Student: The target is a pyridoxamine 5'-phosphate oxidase N-terminal domain-containing protein.

Target sequence: MPELAEAEARRRFTAARVARLATVDEAGRPHQVPVVCVTVSAEGTGAADRIVTAVDHKPKTTARLKRLRNIAAHPAVCLLADAYDEDWDHLWWVRADGEASVLTPGAADPAVRQAHARAVGLLCAKYPQYRDDPPAGPVIAVTVRRWSGWQARAEPSGRRTPCTPVVPETHEE

Starting minibinder: NEDEFANFTREERKSVFLYMAKRELKENGTFDSEKEAKEAKLTPEEAKELLAKAEQARADADAEDNQ

The predicted pose of the binder on its target:
């Protein structure tokens, strides 16, 4: 059961086009949704990595409010990205565990408004689908405490298996 | 002082700079191009070009609102 090094888990997560965000409601019940997201790496700086994701820009739904309510009650979250392949020697998953906060576009604190603007800019850079209609709502910002991962097949020492991501072709909510 | 751009390509940093310029000009009427270019590690020439694009986009949006 080979564990991935934290740096490798971060690299694979960063390349992923979709992840699953897990939050916990007030009663301790799990809630999970697919998200698109951007990793902001702090390699060499000593600061924690961050992951940013916009709340769905479609009309507000109960699911959107639940995510925000869950994070307000319990900021601990995780995000999972994985690859499925019919050759099970190519399976892997990576997970970020951390704490979420919410950046609002109209926040009184200018630092929060600027952090929101940067997060939206990064999302638009990674996902051209946002370019003509940038997310206008809150951004969930996750401070990453730990990167974890697993792959089905480890390489012998001194050799690296190329990562073969299995990325979903379409992300629909 | 965190480096929020440590894992981003130059083109991605330019794209973020442009978006922030457009947004802050629209919302605040000003944008601190020198500070933001330094944080994004863009040259003064790149920042000037991108700021001009943001100012043109604002001017185009103002003309559209008057139709």
């Amino acid at each position: 059961m080979p564990e991935l090094a934290e740096a490798e888990a971060r690299r694979r997560f960063t390349a992923a086009r979709v992840a699953r965000l897990a939050t916990v409601d007030e009663a301790g019940r799990p809630h999970q949704v697919p998200v698109v997201c951007v990793t902001v790496s702090a390699e060499g700086t000593g600061a924690a990595d961050r992951i940013v994701t916009a709340v769905d820009h479609k009309p507000k739904t109960t699911a959107r409010l639940k995510r925000l309510r869950n994070i307000a009650a319990h900021p601990a979250v995780c995000l999972l990205a994985d690859a499925y392949d019919e050759d099970w020697d190519h399976l892997w998953w990576v997970r970020a565990d951390g704490e979420a906060s919410v950046l609002t576009p109209g926040a009184a604190d200018p630092a929060v408004r600027q952090a929101h603007a940067r997060a939206v800019g990064l999302l638009c850079a990674k996902y051209p689908q946002y370019r003509d209609d940038p997310p206008a709502g809150p951004v969930i910002a996750v401070t990453v405490r730990r990167w974890s991962g697993w792959q089905a097949r480890a390489e012998p020492s001194g050799r690296r298996t190329p990562c073969t991501p299995v990325v979903p072709e379409t992300h629909e909510e | 002082n965190e480096d929020e751009f440590a894992n981003f390509t130059r083109e991605e940093r330019k794209s973020v700079f442009l978006y922030m310029a457009k947004r802050e000009l629209k919302e605040n009427g000003t944008f601190d191009s020198e500070k933001e270019a330094k944080e994004a590690k863009l040259t003064p020439e790149e920042a000037k070009e991108l700021l001009a694009k943001a100012e043109q986009a604002r001017a185009d949006a103002d003309a559209e609102d008057n139709q």

Tutor: All structures and binding effects here are inferred by computation, not observed.

Student: Is binding lost with S15I, V16T and E24L?

Tutor: No, it's predicted to improve, and this mutant becomes the working design. All three sit in the binder's first helix. S15 only grazes target A125, whereas I15 packs against target C124, A125 and R131. T16 keeps valine's contacts with target G121 and L122 and adds a hydrogen bond to the G121 backbone. E24 skims target Q114, while L24 rests on target A117. Better nonpolar coverage plausibly helps, though no edit can claim the credit alone.

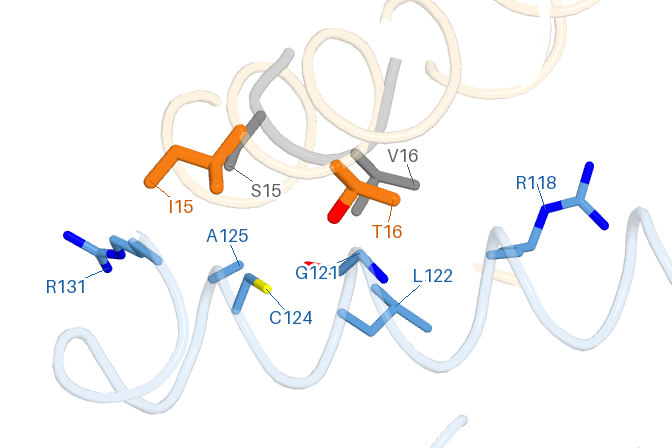
V16T and S15I near target G121, L122, C124, A125 and R131, with old side chains gray, new ones orange and target residues blue. Here and below, any dashes link polar atoms that lie close in one sampled model; the discussion ignores those that don't recur across predictions.

Student: What happens to affinity when N28P is introduced?

Tutor: Predicted affinity holds steady, so the working design stays. The binder's loop residue N28 brushes target R113, and proline makes no lasting contact. Binder Y19 trades target A117, V120 and G121 for C124 and R131, with no apparent net gain.

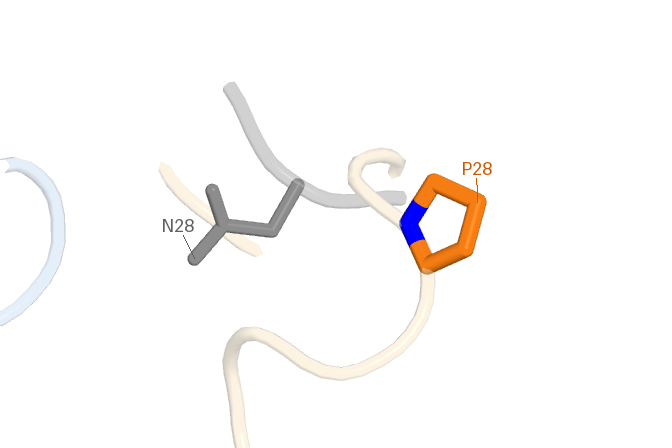
N28P, with the old binder laid onto the new pose and no target residue close enough to draw.

Student: With F8K, I15Y and R23N, would the binder hold on more firmly?

Tutor: No, less firmly in the model, and the pose shifts. The binder's loop residue F8 packs on target V38 and L122; lysine keeps L122 and bonds to the target's T39 backbone, but gives up V38. Y15 touches the same residues as I15. In the first helix, R23 hydrogen-bonds to target H116 and lies against H116 and A117, which the shorter asparagine no longer does. Those losses may outweigh the new bond. The edits are dropped.

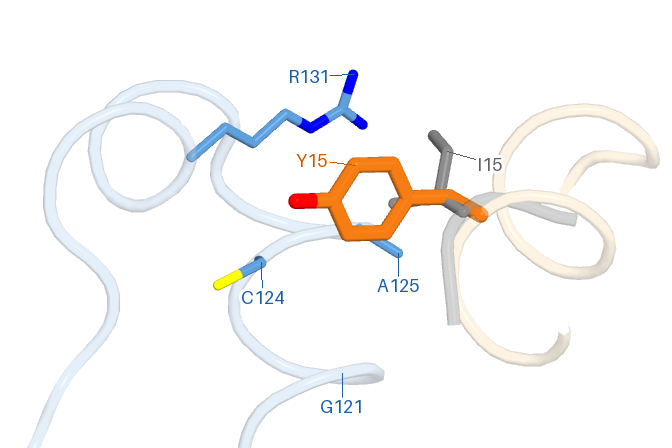
I15Y beside target G121, C124, A125 and R131.

Student: Y19E with R23V: good idea or bad idea for binding?

Tutor: Neither, really. Predicted binding holds steady, and neither edit is kept. Binder Y19 covers target A117, V120, G121 and P134, while glutamate touches only C124. V23 loses target H116 but packs on A117 and V120, perhaps covering part of what the ring vacates. Elsewhere, binder T16 loses its hydrogen bond, M20 reaches target Q114, and E27 bonds to the target's G106 backbone.

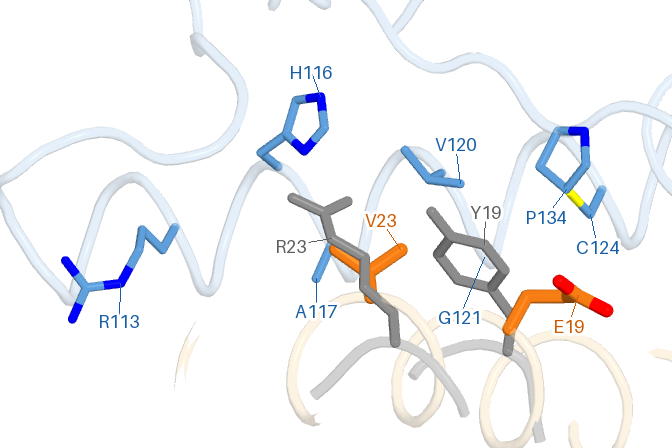
Y19E and R23V among target H116, A117, V120, G121, C124 and P134.

Student: Does binding suffer with N7L, M20F and L24V?

Tutor: Yes, predicted binding declines sharply, with no reliable pose, so the edits are discarded. The binder's loop residue N7 only skims target T14 and T39, but M20 packs on target R118 and L24 on target A117. A rigid ring and a shorter, branched side chain may fit that helix face poorly.

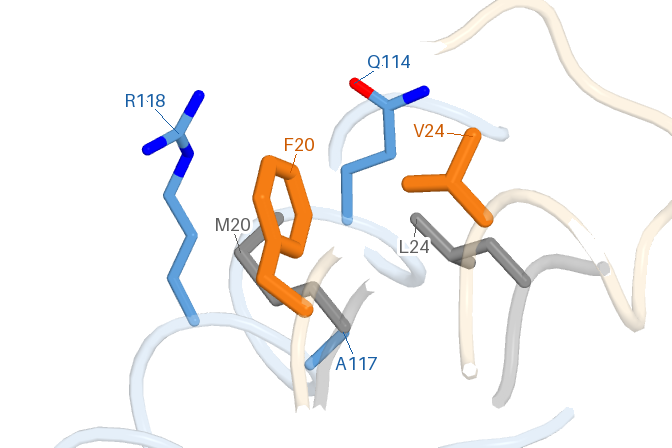
M20F and L24V near target Q114, A117 and R118.

Student: How does affinity respond to Y19W and E39D?

Tutor: It's predicted to fall, so the working design stands. Binder W19 keeps target P134 and reaches C124 and R131, but leaves A117, V120 and G121. Binder R23 also stops packing on target H116. In the binder's second helix, D39 retains glutamate's salt bridge to target R118, so the bulkier ring is the likelier culprit, though that isn't isolated.

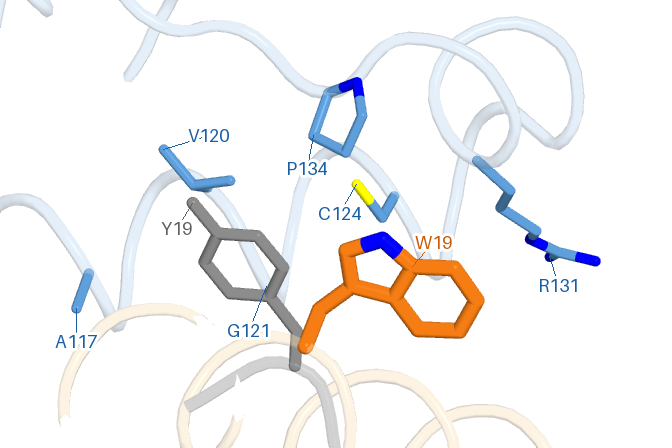
Y19W among target A117, V120, G121, C124, R131 and P134.

Student: Would E4A, F8W and M20L give a firmer hold?

Tutor: No, a far weaker one is predicted, and they are set aside. In the working design, binder E4 lies loosely by target V40, S41 and R118, F8 packs on target V38 and L122, and M20 on target R118. The mutant has no convincing pose. Lost charge, a larger ring or a branched replacement for methionine could each contribute.

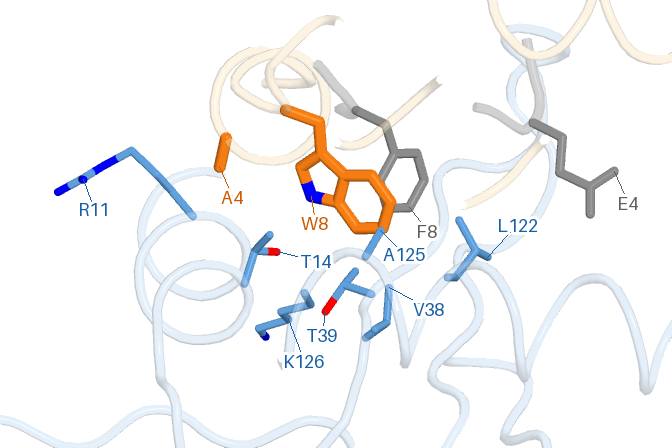
F8W and E4A, with target T14, V38, T39, L122, A125 and K126.

Student: Are E12V and L24I a good idea?

Tutor: A bad idea by the prediction: binding drops steeply, no dependable pose emerges, and both are rejected. Binder E12 packs on target A125, and L24 on target A117. Both replacements branch right next to the backbone, which suits a helix less well and might disturb the binder's contact face.

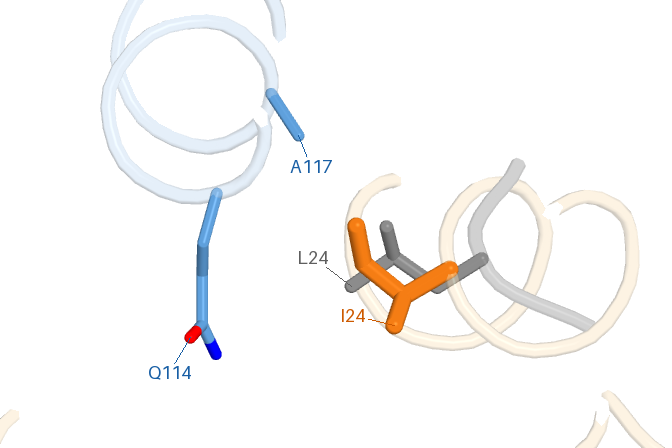
L24I beside target Q114 and A117.

Student: Is binding lost with F8L alone?

Tutor: No, it's predicted to be preserved, though the edit isn't adopted. Binder F8 packs on target V38 and L122, while leucine just grazes L122. The ring's extra contact apparently matters little here.

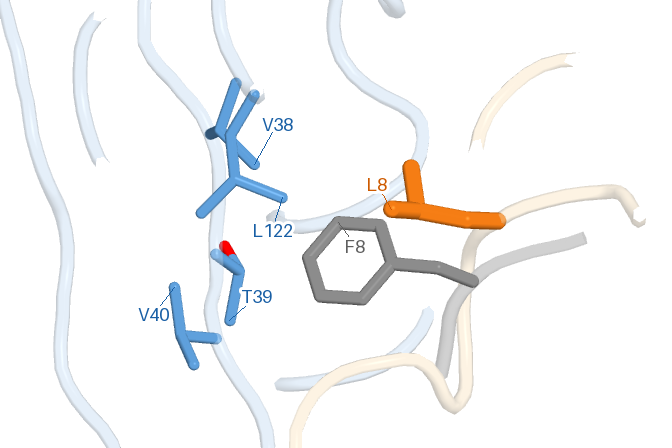
F8L near target V38, T39, V40 and L122.

Student: What do I15P, M20R and E36S do to affinity?

Tutor: Predicted affinity falls a long way, without a trustworthy pose, so none is kept. Proline can disrupt the helix where binder I15 meets target C124, A125 and R131. Arginine replaces M20 beside the positive target R118. In the second helix, serine removes E36's salt bridge to target R118 and replaces its hydrogen-bonding group for Q114. Any of these might be costly.

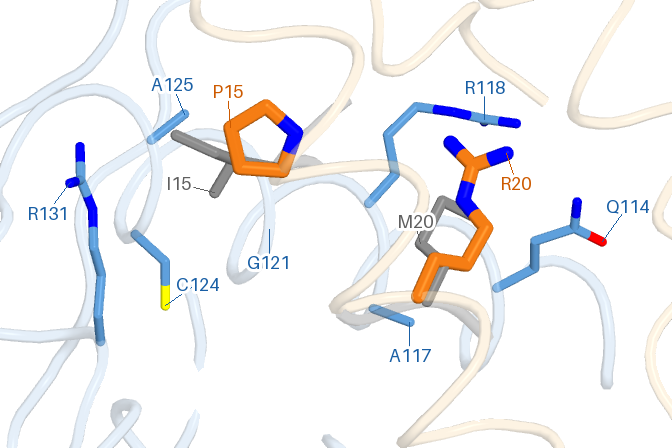
I15P and M20R, laid onto the earlier design's pose, near target A117, R118, C124, A125 and R131.

Student: Had the binder carried T30S and A40R, would it grip more firmly?

Tutor: Yes, more firmly by the prediction, and this becomes the working design. The contacts don't explain why. The binder's loop position 30 has no stable target contact before or after. In the second helix, A40 has none either, and R40 puts a positive charge near target R118. Binder T16 even loses its bond to target G121, and R23 its packing on target H116.

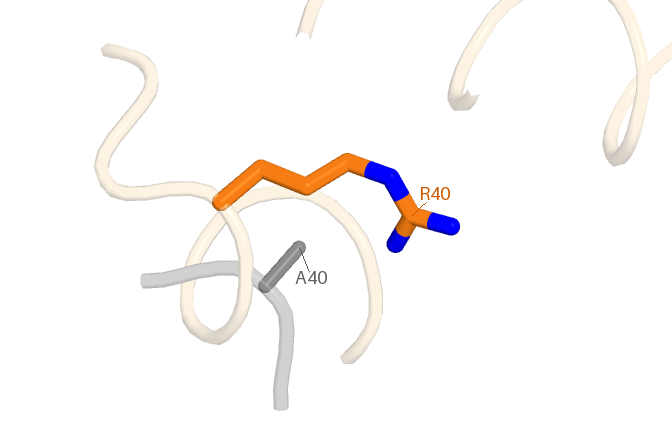
A40R, with no target residue close enough to draw.

Student: M20Q plus E36R: good or bad for binding?

Tutor: Bad; predicted binding drops heavily, no credible pose remains, and the pair is discarded. Binder M20 packs on target A117 and R118, and glutamine makes that spot more polar. E36R turns a salt-bridge partner of target R118 into a like charge, which probably adds repulsion.

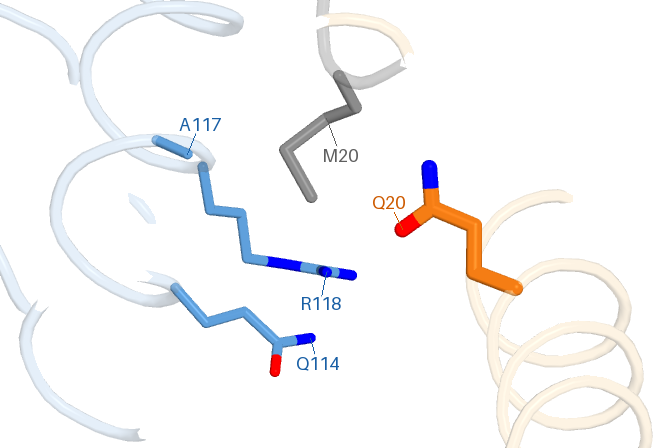
M20Q, laid onto the earlier design's pose, near target Q114, A117 and R118.

Student: Is binding lost with N28P on this working design?

Tutor: No, this time a gain is predicted, and the edit is carried forward. Neither asparagine nor proline holds a target contact, but binder L24 regains its packing on target A117. Proline may stiffen the loop and help seat the neighbouring helix. Since the same edit was neutral earlier, its effect seems to depend on the surrounding sequence.

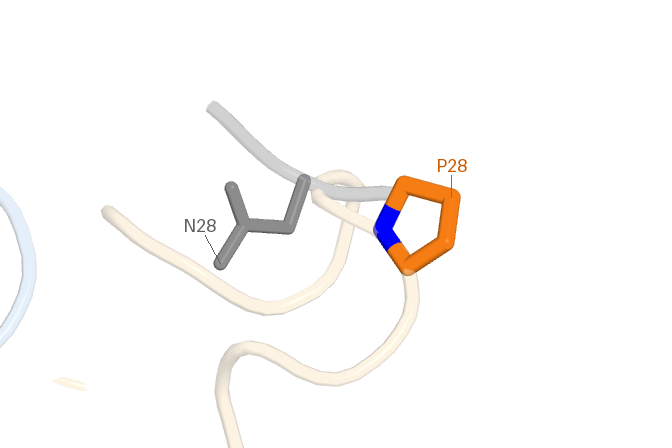
N28P, with the old binder laid onto the new pose and no target residue near enough to show.

Student: What happens to affinity with E4D, R23F and L24A?

Tutor: It falls steeply in the model, so the working design is unchanged. Binder E4 now packs on target V40 and forms a salt bridge with R118, whereas D4 only brushes target S41 and R118. F23 packs on target H116, A117, V120 and P134, but loses arginine's hydrogen bond to H116. L24 covers target Q114 and A117, and alanine hardly reaches A117. The ring's extra packing apparently can't offset the losses.

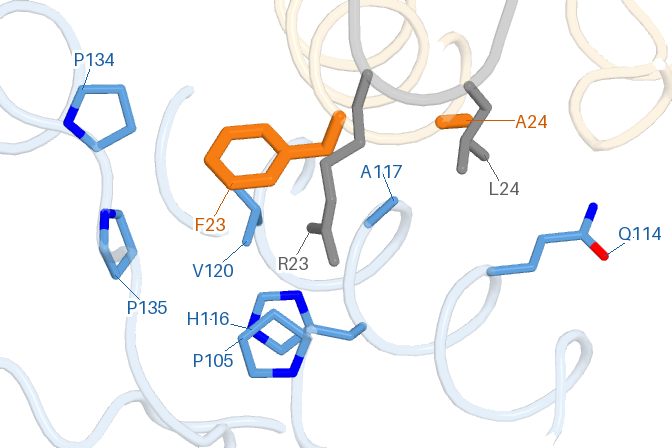
R23F and L24A among target Q114, H116, A117, V120 and P134.

Student: Would the binder hold more firmly with N7S, T16V and R23Y?

Tutor: No, much less firmly by the prediction, and they aren't retained. Binder N7 packs on target T14, T16 on target G121 and L122, and R23 bonds to target H116. No reliable pose shows what replaces those contacts. The starting design binds in the model with V16, which casts some suspicion on the other two edits.

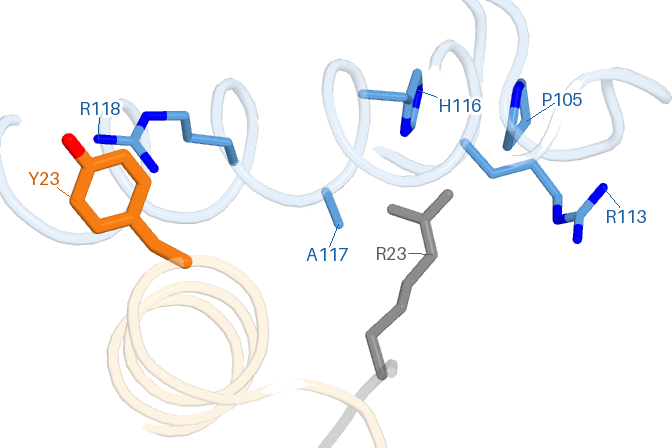
R23Y, laid onto the earlier design's pose, near target P105, R113, H116, A117 and R118.

Student: I15P, M20L and R23Y: good idea or bad?

Tutor: Bad; modelled binding drops sharply, with no dependable pose, and they are dropped. All three alter the first helix's contact face: I15 against target C124, A125 and R131, M20 against target R118, and R23 against target H116 and A117. Each edit has appeared in another heavily weakened mutant, but never alone, so the blame can't be divided.

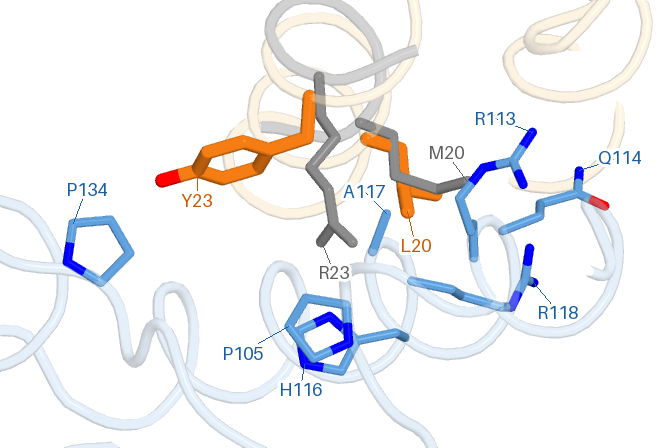
R23Y and M20L, laid onto the earlier design's pose, near target H116, A117, R118 and P134.

Student: Does binding decline with M20L, R23V and R40Y?

Tutor: Yes, a large decline is predicted, and none is kept. Binder L20 still packs on target R118 and adds A117. V23 loses the bond to target H116 and scarcely touches A117. Y40 removes the like charge near target R118 but only grazes it. R23V was tolerated alongside Y19E, where it packed on target A117 and V120, so its cost may depend on its neighbours.

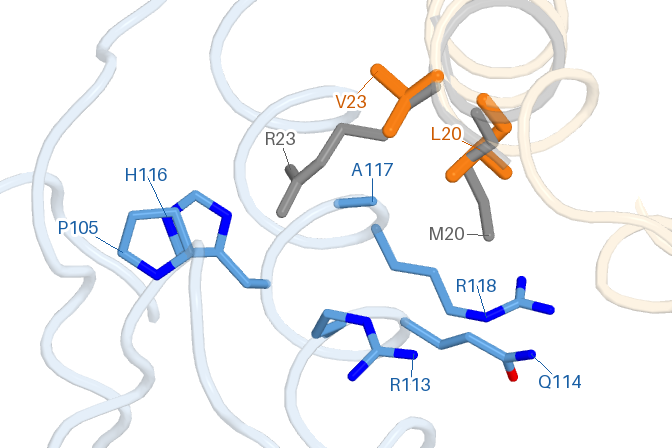
M20L and R23V near target Q114, H116, A117 and R118.

Student: What do E27Q and R40F do to affinity?

Tutor: Predicted affinity falls, so the working design stays. The binder's loop residue E27 forms a salt bridge with target R113, which glutamine reduces to a hydrogen bond. F40 just skims target R118. Binder T16, S30 and E36 gain hydrogen bonds, but E4, F8 and I15 lose packing on target V40, A125 and R131 respectively. The lost charge pair and packing may outweigh those bonds.

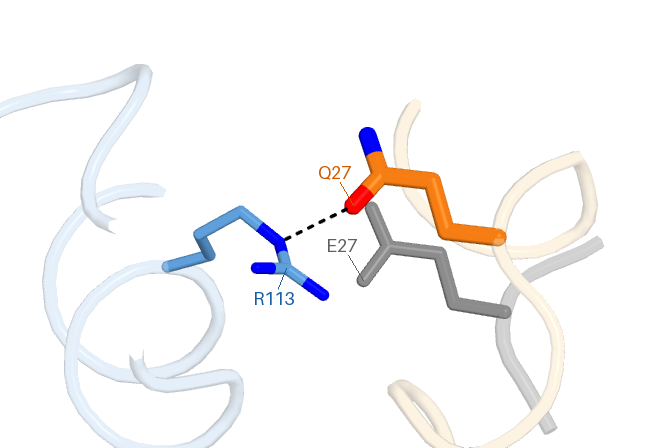
E27Q beside target R113.

Student: Would E4D by itself give a firmer hold?

Tutor: No, about as firm as before in the model, so it isn't adopted. Binder D4 keeps both the packing on target V40 and the salt bridge to R118, and binder F5 gains contact with R118. Either acid seems to serve, which suggests that the earlier drop with R23F and L24A owes more to those two edits.

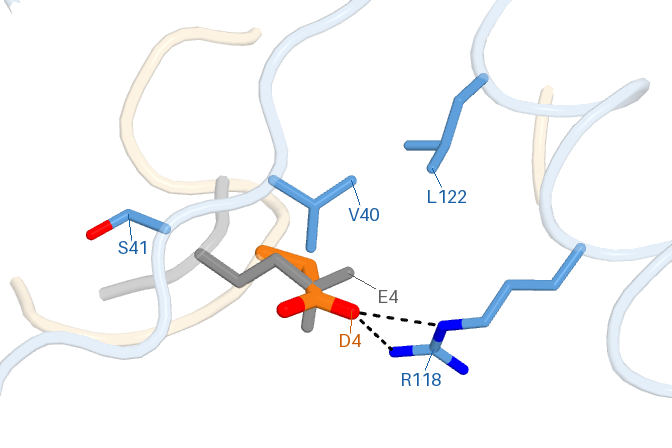
E4D near target V40, S41, R118 and L122.

Student: Which design comes out best overall?

Tutor: The one carrying S15I, V16T, E24L, N28P, T30S and A40R. It has a confidently modelled interface and is predicted to bind far better than the start.

Final sequence: NEDEFANFTREERKITFLYMAKRLLKEPGSFDSEKEAKERKLTPEEAKELLAKAEQARADADAEDNQ

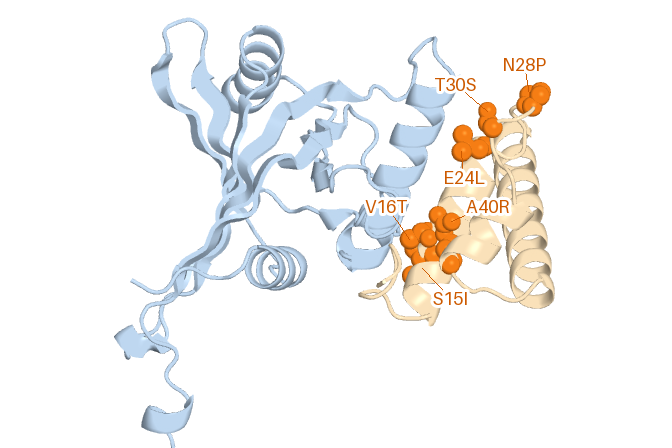
The final complex, with the target pale blue, the binder pale orange and side chains that differ from the start as orange spheres.

Student: So what does this target want from a binder?

Tutor: The predictions favor a helix laid along the target's helical surface from Q114 to A125, with largely nonpolar contacts. That means binder isoleucine at 15 against target C124 and A125, a compact threonine at 16 over G121 and L122, methionine at 20 on R118, and leucine at 24 on A117. Binder Y19 covers target V120 and P134 while R23 bonds to H116, although one paired replacement of these two is tolerated. Binder F5 and F8 cover target L122, and leucine also serves at 8.

Around that core, they favor acids facing the target's arginines: binder positions 4, 36 and 39 for R118, and 27 for R113. Binder P28 helps in the background containing S30 and R40, a pair whose own benefit the contacts leave unexplained.

They disfavor proline at binder position 15, aromatic rings at 23, tryptophan at 19, removing the acid at 27 or 36, and replacing M20 or L24. Those warnings all come from combined edits, so they mark risks without proving any single edit responsible.